The target is a LysR family transcriptional regulator from Pseudomonadota.

Target sequence: MLDLRRLRYFVALADELHFGRAAQRLHVAQPPLTRQIGLLEAELEFPLFQRTSRTVQLTTAGRRFLPFARAIVDDCVRAEDYARKLARGTAGS

Starting nanobody, numbered sequentially: QVQLQESGGGLVQAGGSLRLSCAASERLSNFSVIGWFRQGPGKEREFAAAIYWRSGNAYYADSVKGRFTISRDNDKNTVYLQMNSLKPDDTAVYYCAAVRPGGFLGGFRPSDFAYWGQGTQVTVSS

Structure prediction before any mutation:
Amino acid sequence: MLDLRRLRYFVALADELHFGRAAQRLHVAQPPLTRQIGLLEAELEFPLFQRTSRTVQLTTAGRRFLPFARAIVDDCVRAEDYARKLARGTAGS
Amino acid sequence: QVQLQESGGGLVQAGGSLRLSCAASERLSNFSVIGWFRQGPGKEREFAAAIYWRSGNAYYADSVKGRFTISRDNDKNTVYLQMNSLKPDDTAVYYCAAVRPGGFLGGFRPSDFAYWGQGTQVTVSS
Repeated sequence: MLDLRRLRYFVALADELHFGRAAQRLHVAQPPLTRQIGLLEAELEFPLFQRTSRTVQLTTAGRRFLPFARAIVDDCVRAEDYARKLARGTAGS
Repeated sequence: QVQLQESGGGLVQAGGSLRLSCAASERLSNFSVIGWFRQGPGKEREFAAAIYWRSGNAYYADSVKGRFTISRDNDKNTVYLQMNSLKPDDTAVYYCAAVRPGGFLGGFRPSDFAYWGQGTQVTVSS
């Protein structure tokens, strides 16, 4: 089953196309970011990124997978927001 | 200690075929990707083919696509590279390489692979 943390890390790296900036945005060090992306690629069994000494780019499969990953992460945020509203609405009534 | 061992290299005439084998001292299922790399005379080591062990999904360099086929055999704990329609430019030392889950980043760069065999020579005569 897909791991939400790995999807969040994937989305951050896909947005930044830079390991350092993605790690900073996520408030983690670069080595754990790199490891989690590698584990996600191993789980999916296709590459999400390709890199040179200077650049990071999405693969074709990465570009195609990104909307699904983003939707899952966004839906999790929406569900959490809605749950907080239910808790406050119940308490505020 | 992980040991990878290539076999099946040799001399072949242009247009011929060879099959390389890669065996390991542990289960190959412990790796996420197993790949074949090659280094021709005076050239840098380059990607030829790779396979994701669990699914069998395979990837190829453009220079070998349609001529080479990578495959796996779980019962024999072996990865194969079937090389057909060989050309003199395919002359190289061929290396088996592997990476564990968490180490691969989609580039099929030699630096992305942690475990390497010693190589087997393939020579294609005109």

Every structure here, and every gain, loss or lack of change, is computed rather than measured.

How does a mutant of the nanobody with Ser32Asp, Tyr52Leu and Ser55Phe fare?

Prediction: It underperforms badly in silico, with no reliable pose. In CDR2, Tyr52 packed against the target's Glu45, Phe46 and Pro47, and Ser55 hydrogen-bonded to Glu45; Ser32 in CDR1 only grazed target Ala42. Losing the ring or hydroxyl may be responsible.

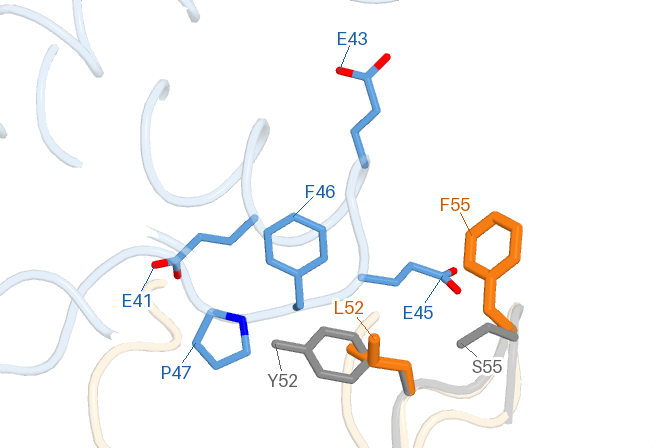
Tyr52Leu and Ser55Phe overlaid on the earlier pose near target Glu45, Phe46 and Pro47, with old side chains gray, new ones orange and target residues blue. The close-ups each come from a single predicted structure, whose polar contacts are dashed; the description keeps to bonds found in a majority of the models.

What do Ile34Val, Asn57Thr and Leu105Gly do together?

Prediction: Predicted affinity falls sharply, and the placement becomes uncertain. Ile34 had no stable contact, but Asn57 hydrogen-bonded to the target's Glu45 backbone, and Leu105 in CDR3 rested on target Thr34 and Ile37. Glycine removes that hydrophobic side chain, one possible cause.

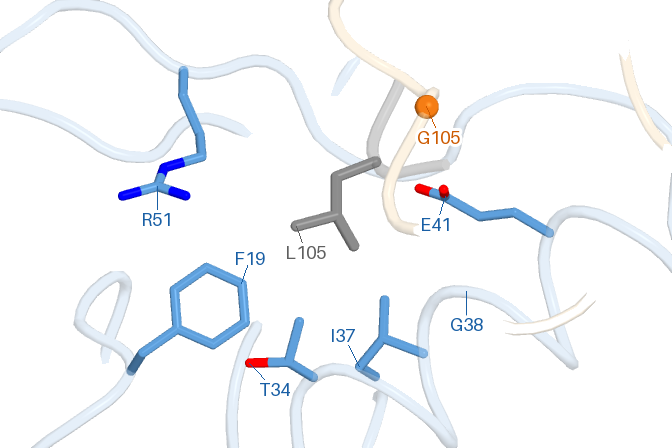
Leu105Gly near target Thr34, Ile37 and Glu41.

What about Ser55Ala alone?

Prediction: The modelled interaction gets much weaker, with no dependable pose. Ser55 bonded to target Glu45 through both backbone and side chain. Alanine lacks only the hydroxyl, suggesting that a side-chain hydrogen bond matters here.

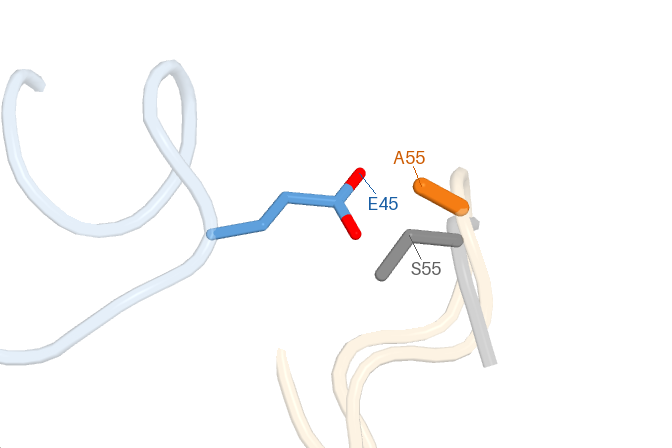
Ser55Ala beside target Glu45.

How do Tyr52Arg, Ser55Asp and Leu105Ser compare with the starting design?

Prediction: Predicted affinity is far lower, and no pose is convincing. Two packing side chains become polar, while Asp55 would put negative charge beside target Glu45. Any of these could contribute.

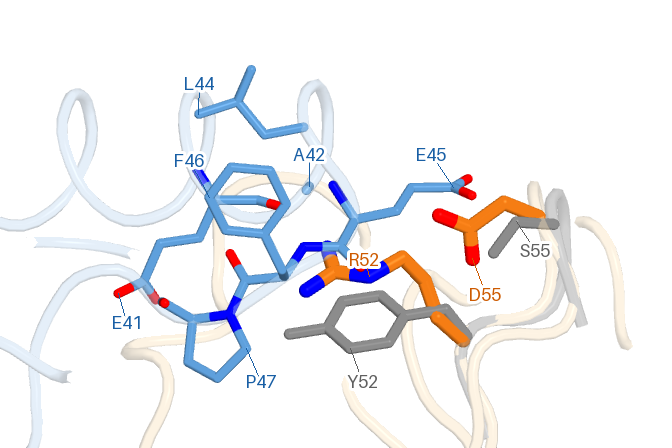
Tyr52Arg and Ser55Asp overlaid on the earlier pose near target Glu45, Phe46 and Pro47.

What follows from Tyr52Phe, Arg54Gly and Arg109Ser?

Prediction: This mutant outperforms the start in silico and becomes the incumbent. Phe52 keeps packing on target Glu45 and Phe46, though not Pro47. Gly54 gives up a salt bridge to Glu45 and a hydrogen bond to the target's Glu43 backbone. Ser109 makes no stable contact, where Arg109 lay against target Arg51, so repulsion may be relieved.

Elsewhere in CDR3, Pro101 gains a backbone hydrogen bond with target Leu39, Phe104 gains packing on target Phe19 and Thr34, and Leu105 leaves target Ile37. No single substitution can claim the improvement.

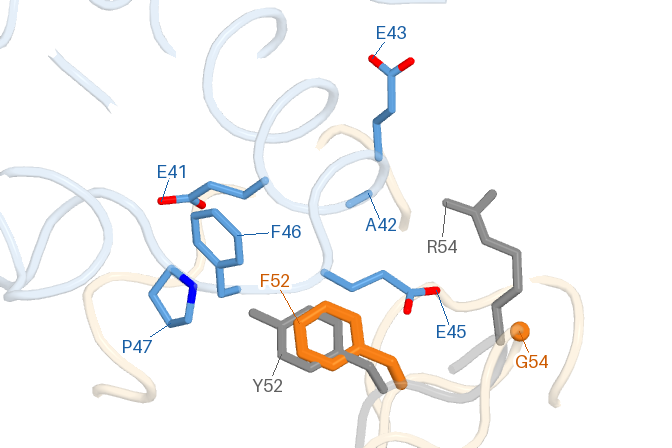
Tyr52Phe and Arg54Gly near target Glu43, Glu45 and Phe46.

On this incumbent, what does Ser55Arg do?

Prediction: Predicted affinity rises, and Arg55 is carried forward. Serine hydrogen-bonded only to target Glu45. Arginine packs on that residue, bonds to it through its own backbone, and reaches the backbones of target Glu43 and Leu44. Binder Asn57 also gains packing on Glu45. A long, positive donor plausibly suits this acidic helix end.

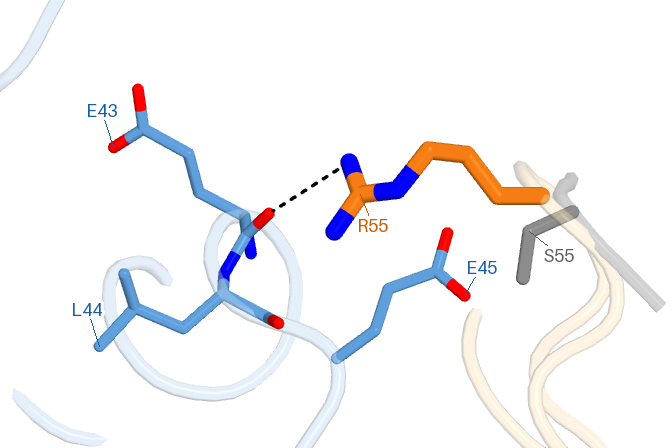
Ser55Arg with target Glu43, Leu44 and Glu45.

What is the effect of Gly103His in CDR3?

Prediction: It is computed to be unfavorable. Histidine, like glycine, only brushes target Gly38 and Glu41, so the contacts do not explain the decline. The loop may need glycine's flexibility.

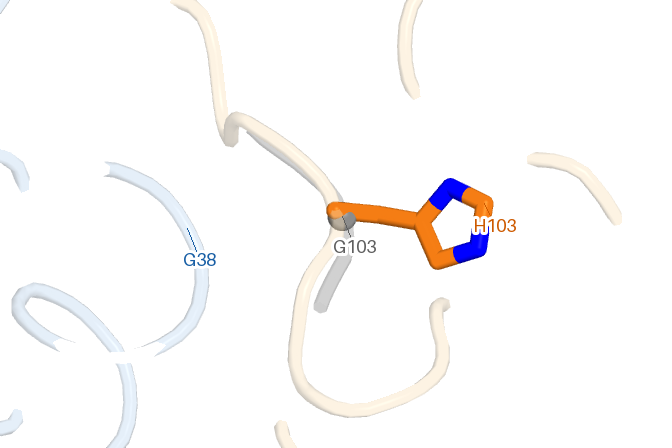
Gly103His near target Gly38.

How does the incumbent respond to Asn57Thr, Pro101Lys and Gly102Phe?

Prediction: The modelled interaction gets far weaker, leaving no reliable pose. Asn57 bonded to and packed on target Glu45, Pro101 shared a backbone bond with target Leu39, and Gly102 skimmed the same helix. Added bulk or a reshaped loop could disturb that fit.

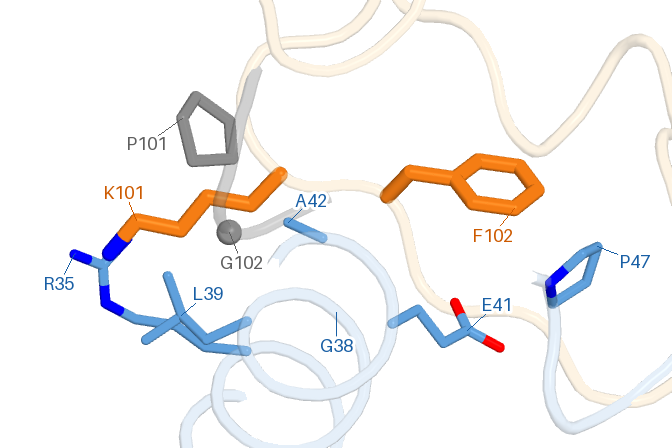
Gly102Phe and Pro101Lys overlaid on the earlier pose near target Arg35, Gly38 and Leu39.

And to Asn57Tyr, Pro101Gly and Gly106Phe?

Prediction: The combination is computed to be strongly unfavorable, and its pose is uncertain. Besides altering the partners of target Glu45 and Leu39, it replaces Gly106, whose backbone paired with target Arg51. A ring might crowd that strand, though its effect is not isolated.

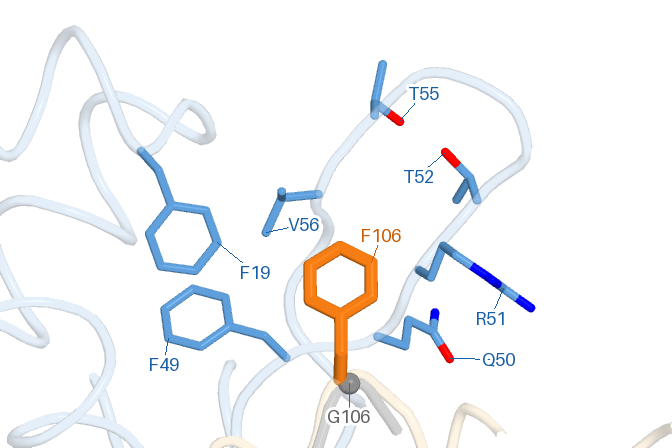
Gly106Phe near target Phe49, Gln50 and Arg51.

What does Asn57Leu do by itself?

Prediction: Predicted affinity is lower. Asparagine's hydrogen bonds and packing with target Glu45 give way to a glancing contact, and binder Arg55 loses its bond to target Glu43. Leucine is similar in size, so the missing polar amide probably matters.

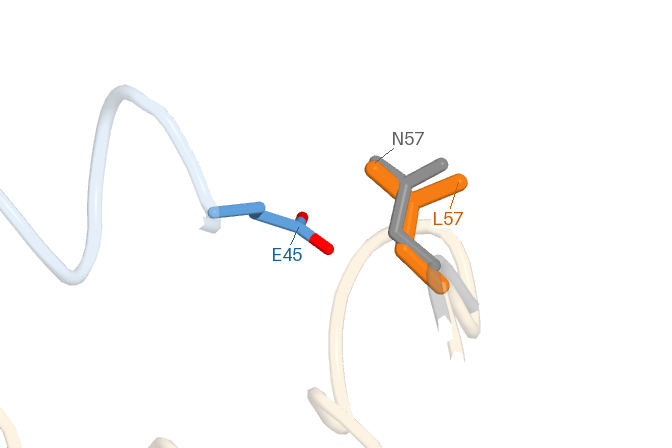
Asn57Leu beside target Glu45.

What happens with the reversion Phe52Tyr?

Prediction: It underperforms the incumbent by a wide margin in silico. Tyrosine still packs on target Glu45 and Phe46 and adds Ala42, but binder Leu105 loses its hydrogen bond to target Glu41 and its packing on Glu41 and Pro47. In this background, the hydroxyl may displace the neighboring loop.

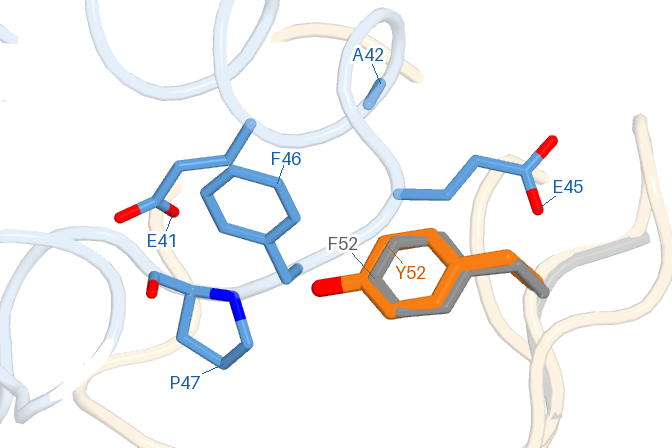
Phe52Tyr near target Ala42, Glu45 and Phe46.

How does Gly56Phe in CDR2 fare?

Prediction: Predicted affinity falls steeply. Both residues make only marginal contact with target Glu45, but binder Arg55 loses its bond to the target's Glu43 backbone. Glycine may allow the turn that positions the arginine.

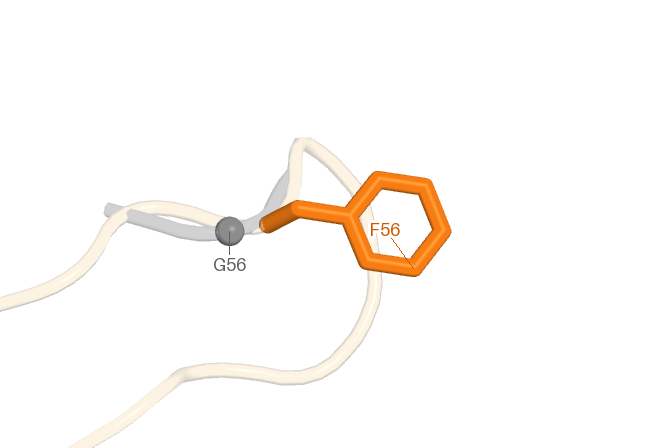
Gly56Phe, with no target residue close enough to draw.

What about Gly103Leu?

Prediction: The modelled interaction gets much weaker. Leucine grazes target Gly38 but no longer Glu41, and binder Gly106 loses its backbone bond with target Arg51. As with histidine, a side chain here gains no packing and may distort CDR3.

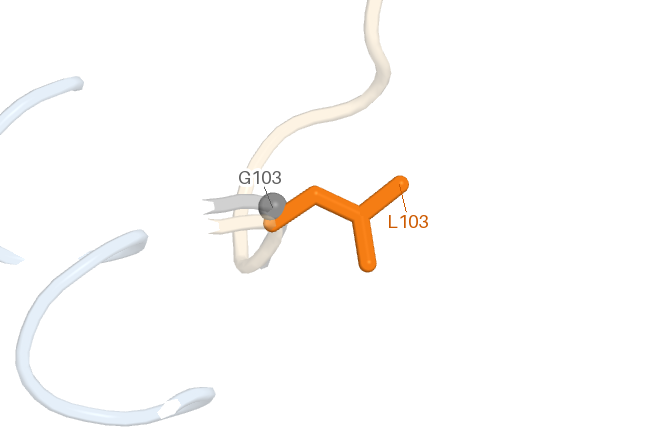
Gly103Leu, with no target residue close enough to draw.

What comes of Arg55Ser, Pro101Arg and Phe104Tyr?

Prediction: Predicted affinity is much lower. Ser55 retains just a hydrogen bond to target Glu45, binder Asn57 stops packing there, and Arg101 loses the bond to target Leu39. Tyr104 keeps phenylalanine's packing on target Phe19, Thr34, Ile37 and Phe49 but trades Arg51 for Glu41. Undoing Ser55Arg probably contributes; tyrosine's share is unknown.

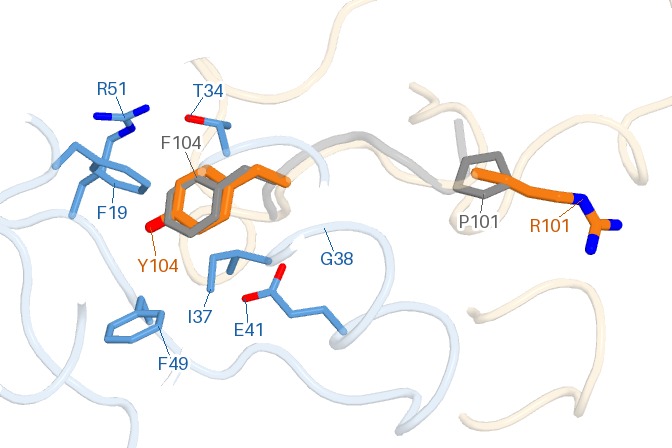
Phe104Tyr and Pro101Arg near target Phe19, Thr34, Ile37 and Phe49.

What does Phe52Leu do alone?

Prediction: It is computed to be highly unfavorable, with no trustworthy pose. Leucine remains hydrophobic, but apparently cannot replace the flat ring that lay against target Glu45 and Phe46.

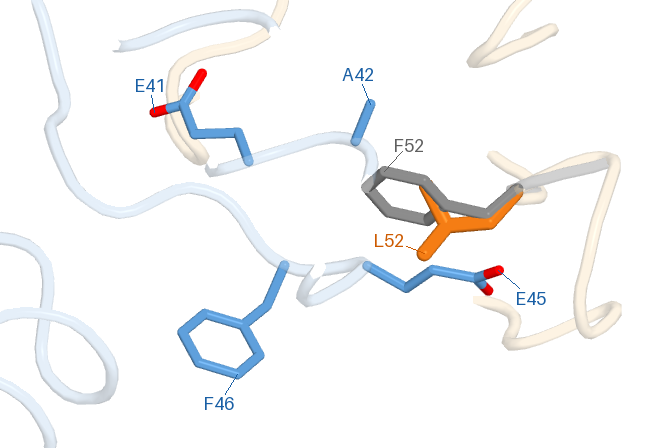
Phe52Leu overlaid on the earlier pose near target Glu45 and Phe46.

How does Asp112Leu in CDR3 compare?

Prediction: Predicted affinity is essentially unchanged, and the incumbent stays. Asp112 formed a salt bridge with target Arg51, whereas leucine makes no lasting contact. The bridge seems to add little, perhaps because water competes for its charges.

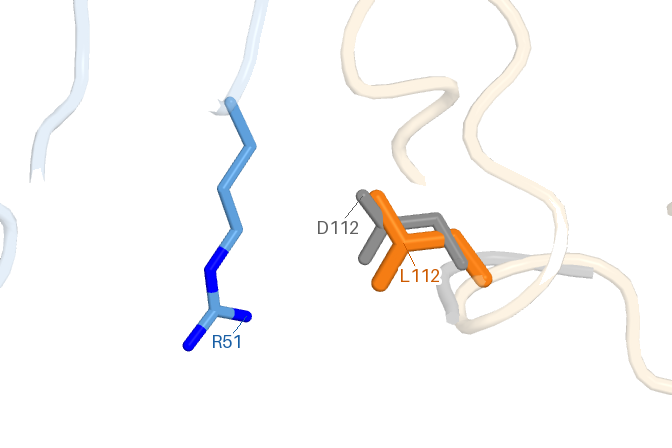
Asp112Leu near target Arg51.

What results from Gly103Ser, Phe104Tyr and Gly106Pro?

Prediction: The mutant underperforms severely in silico and lacks a credible pose. It changes the glycine beside target Gly38, the ring contacting target Phe19 and Phe49, and the backbone partner of target Arg51. Proline restricts the backbone and has no amide hydrogen to donate, one plausible cause.

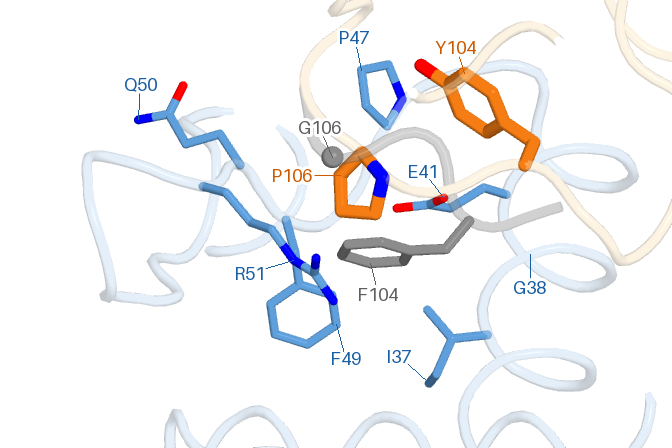
Phe104Tyr and Gly106Pro near target Ile37, Phe49 and Arg51.

How do Phe52Leu, Gly56Asn and Leu105Arg fare together?

Prediction: Predicted affinity falls a long way, with no settled pose. Phe52Leu did as much alone, so little can be inferred about replacing Gly56, beside target Glu45, or Leu105, which packed on target Glu41 and Pro47.

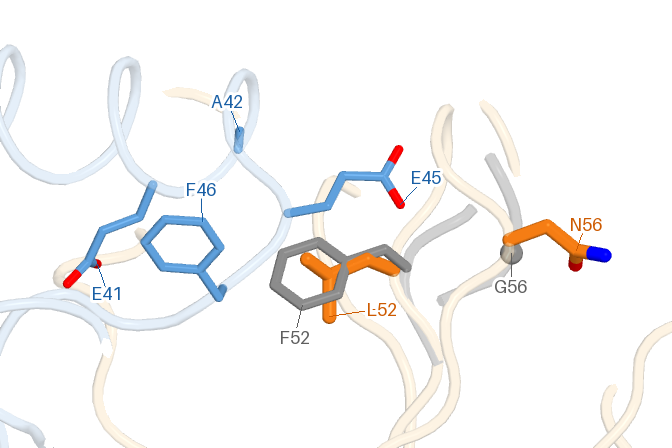
Phe52Leu and Gly56Asn overlaid on the earlier pose near target Glu45 and Phe46.

The best design overall carries Tyr52Phe, Arg54Gly, Ser55Arg and Arg109Ser. It far outperforms the start in silico, and its interface is predicted with confidence.

Final sequence: QVQLQESGGGLVQAGGSLRLSCAASERLSNFSVIGWFRQGPGKEREFAAAIFWGRGNAYYADSVKGRFTISRDNDKNTVYLQMNSLKPDDTAVYYCAAVRPGGFLGGFSPSDFAYWGQGTQVTVSS

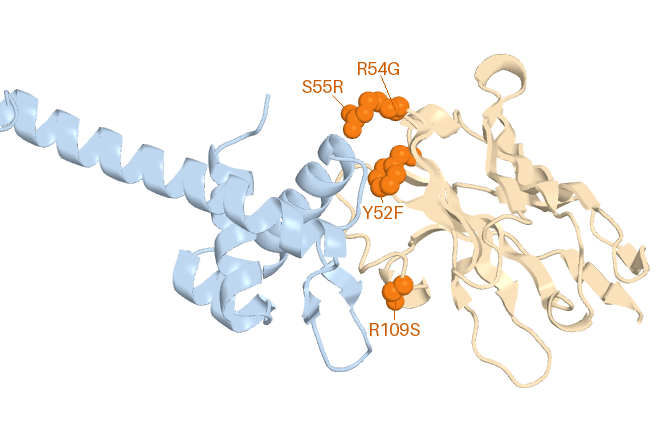
The whole final complex, with the target pale blue, the binder pale orange and side chains that differ from the start as orange spheres.

The predictions favor a binder that holds two neighboring patches. Around target residues Glu43 to Phe46, they favor a phenylalanine ring at binder position 52, a long positive donor such as arginine at 55, and asparagine's polar amide at 57. Binder Tyr59 adds a bond to the Glu45 backbone and packing on Phe46.

In CDR3, the favored design sets aromatic Phe104 against target Phe19, Thr34, Ile37, Phe49 and Arg51, with hydrophobic Leu105 and Phe108 on target Pro47. The backbones of binder Pro101, Gly106 and Gly107 pair with target Leu39, Arg51 and Phe49, respectively. These roles rest on modelled contacts, since none of these residues was changed alone.

The predictions argue against bulky replacements for binder Gly56 and Gly103, leucine or tyrosine at 52, and nonpolar residues such as alanine at 55 or leucine at 57. Positive charge beside target Arg51 may also be worth avoiding, although that change was never isolated, while the salt bridge from binder Asp112 appears dispensable.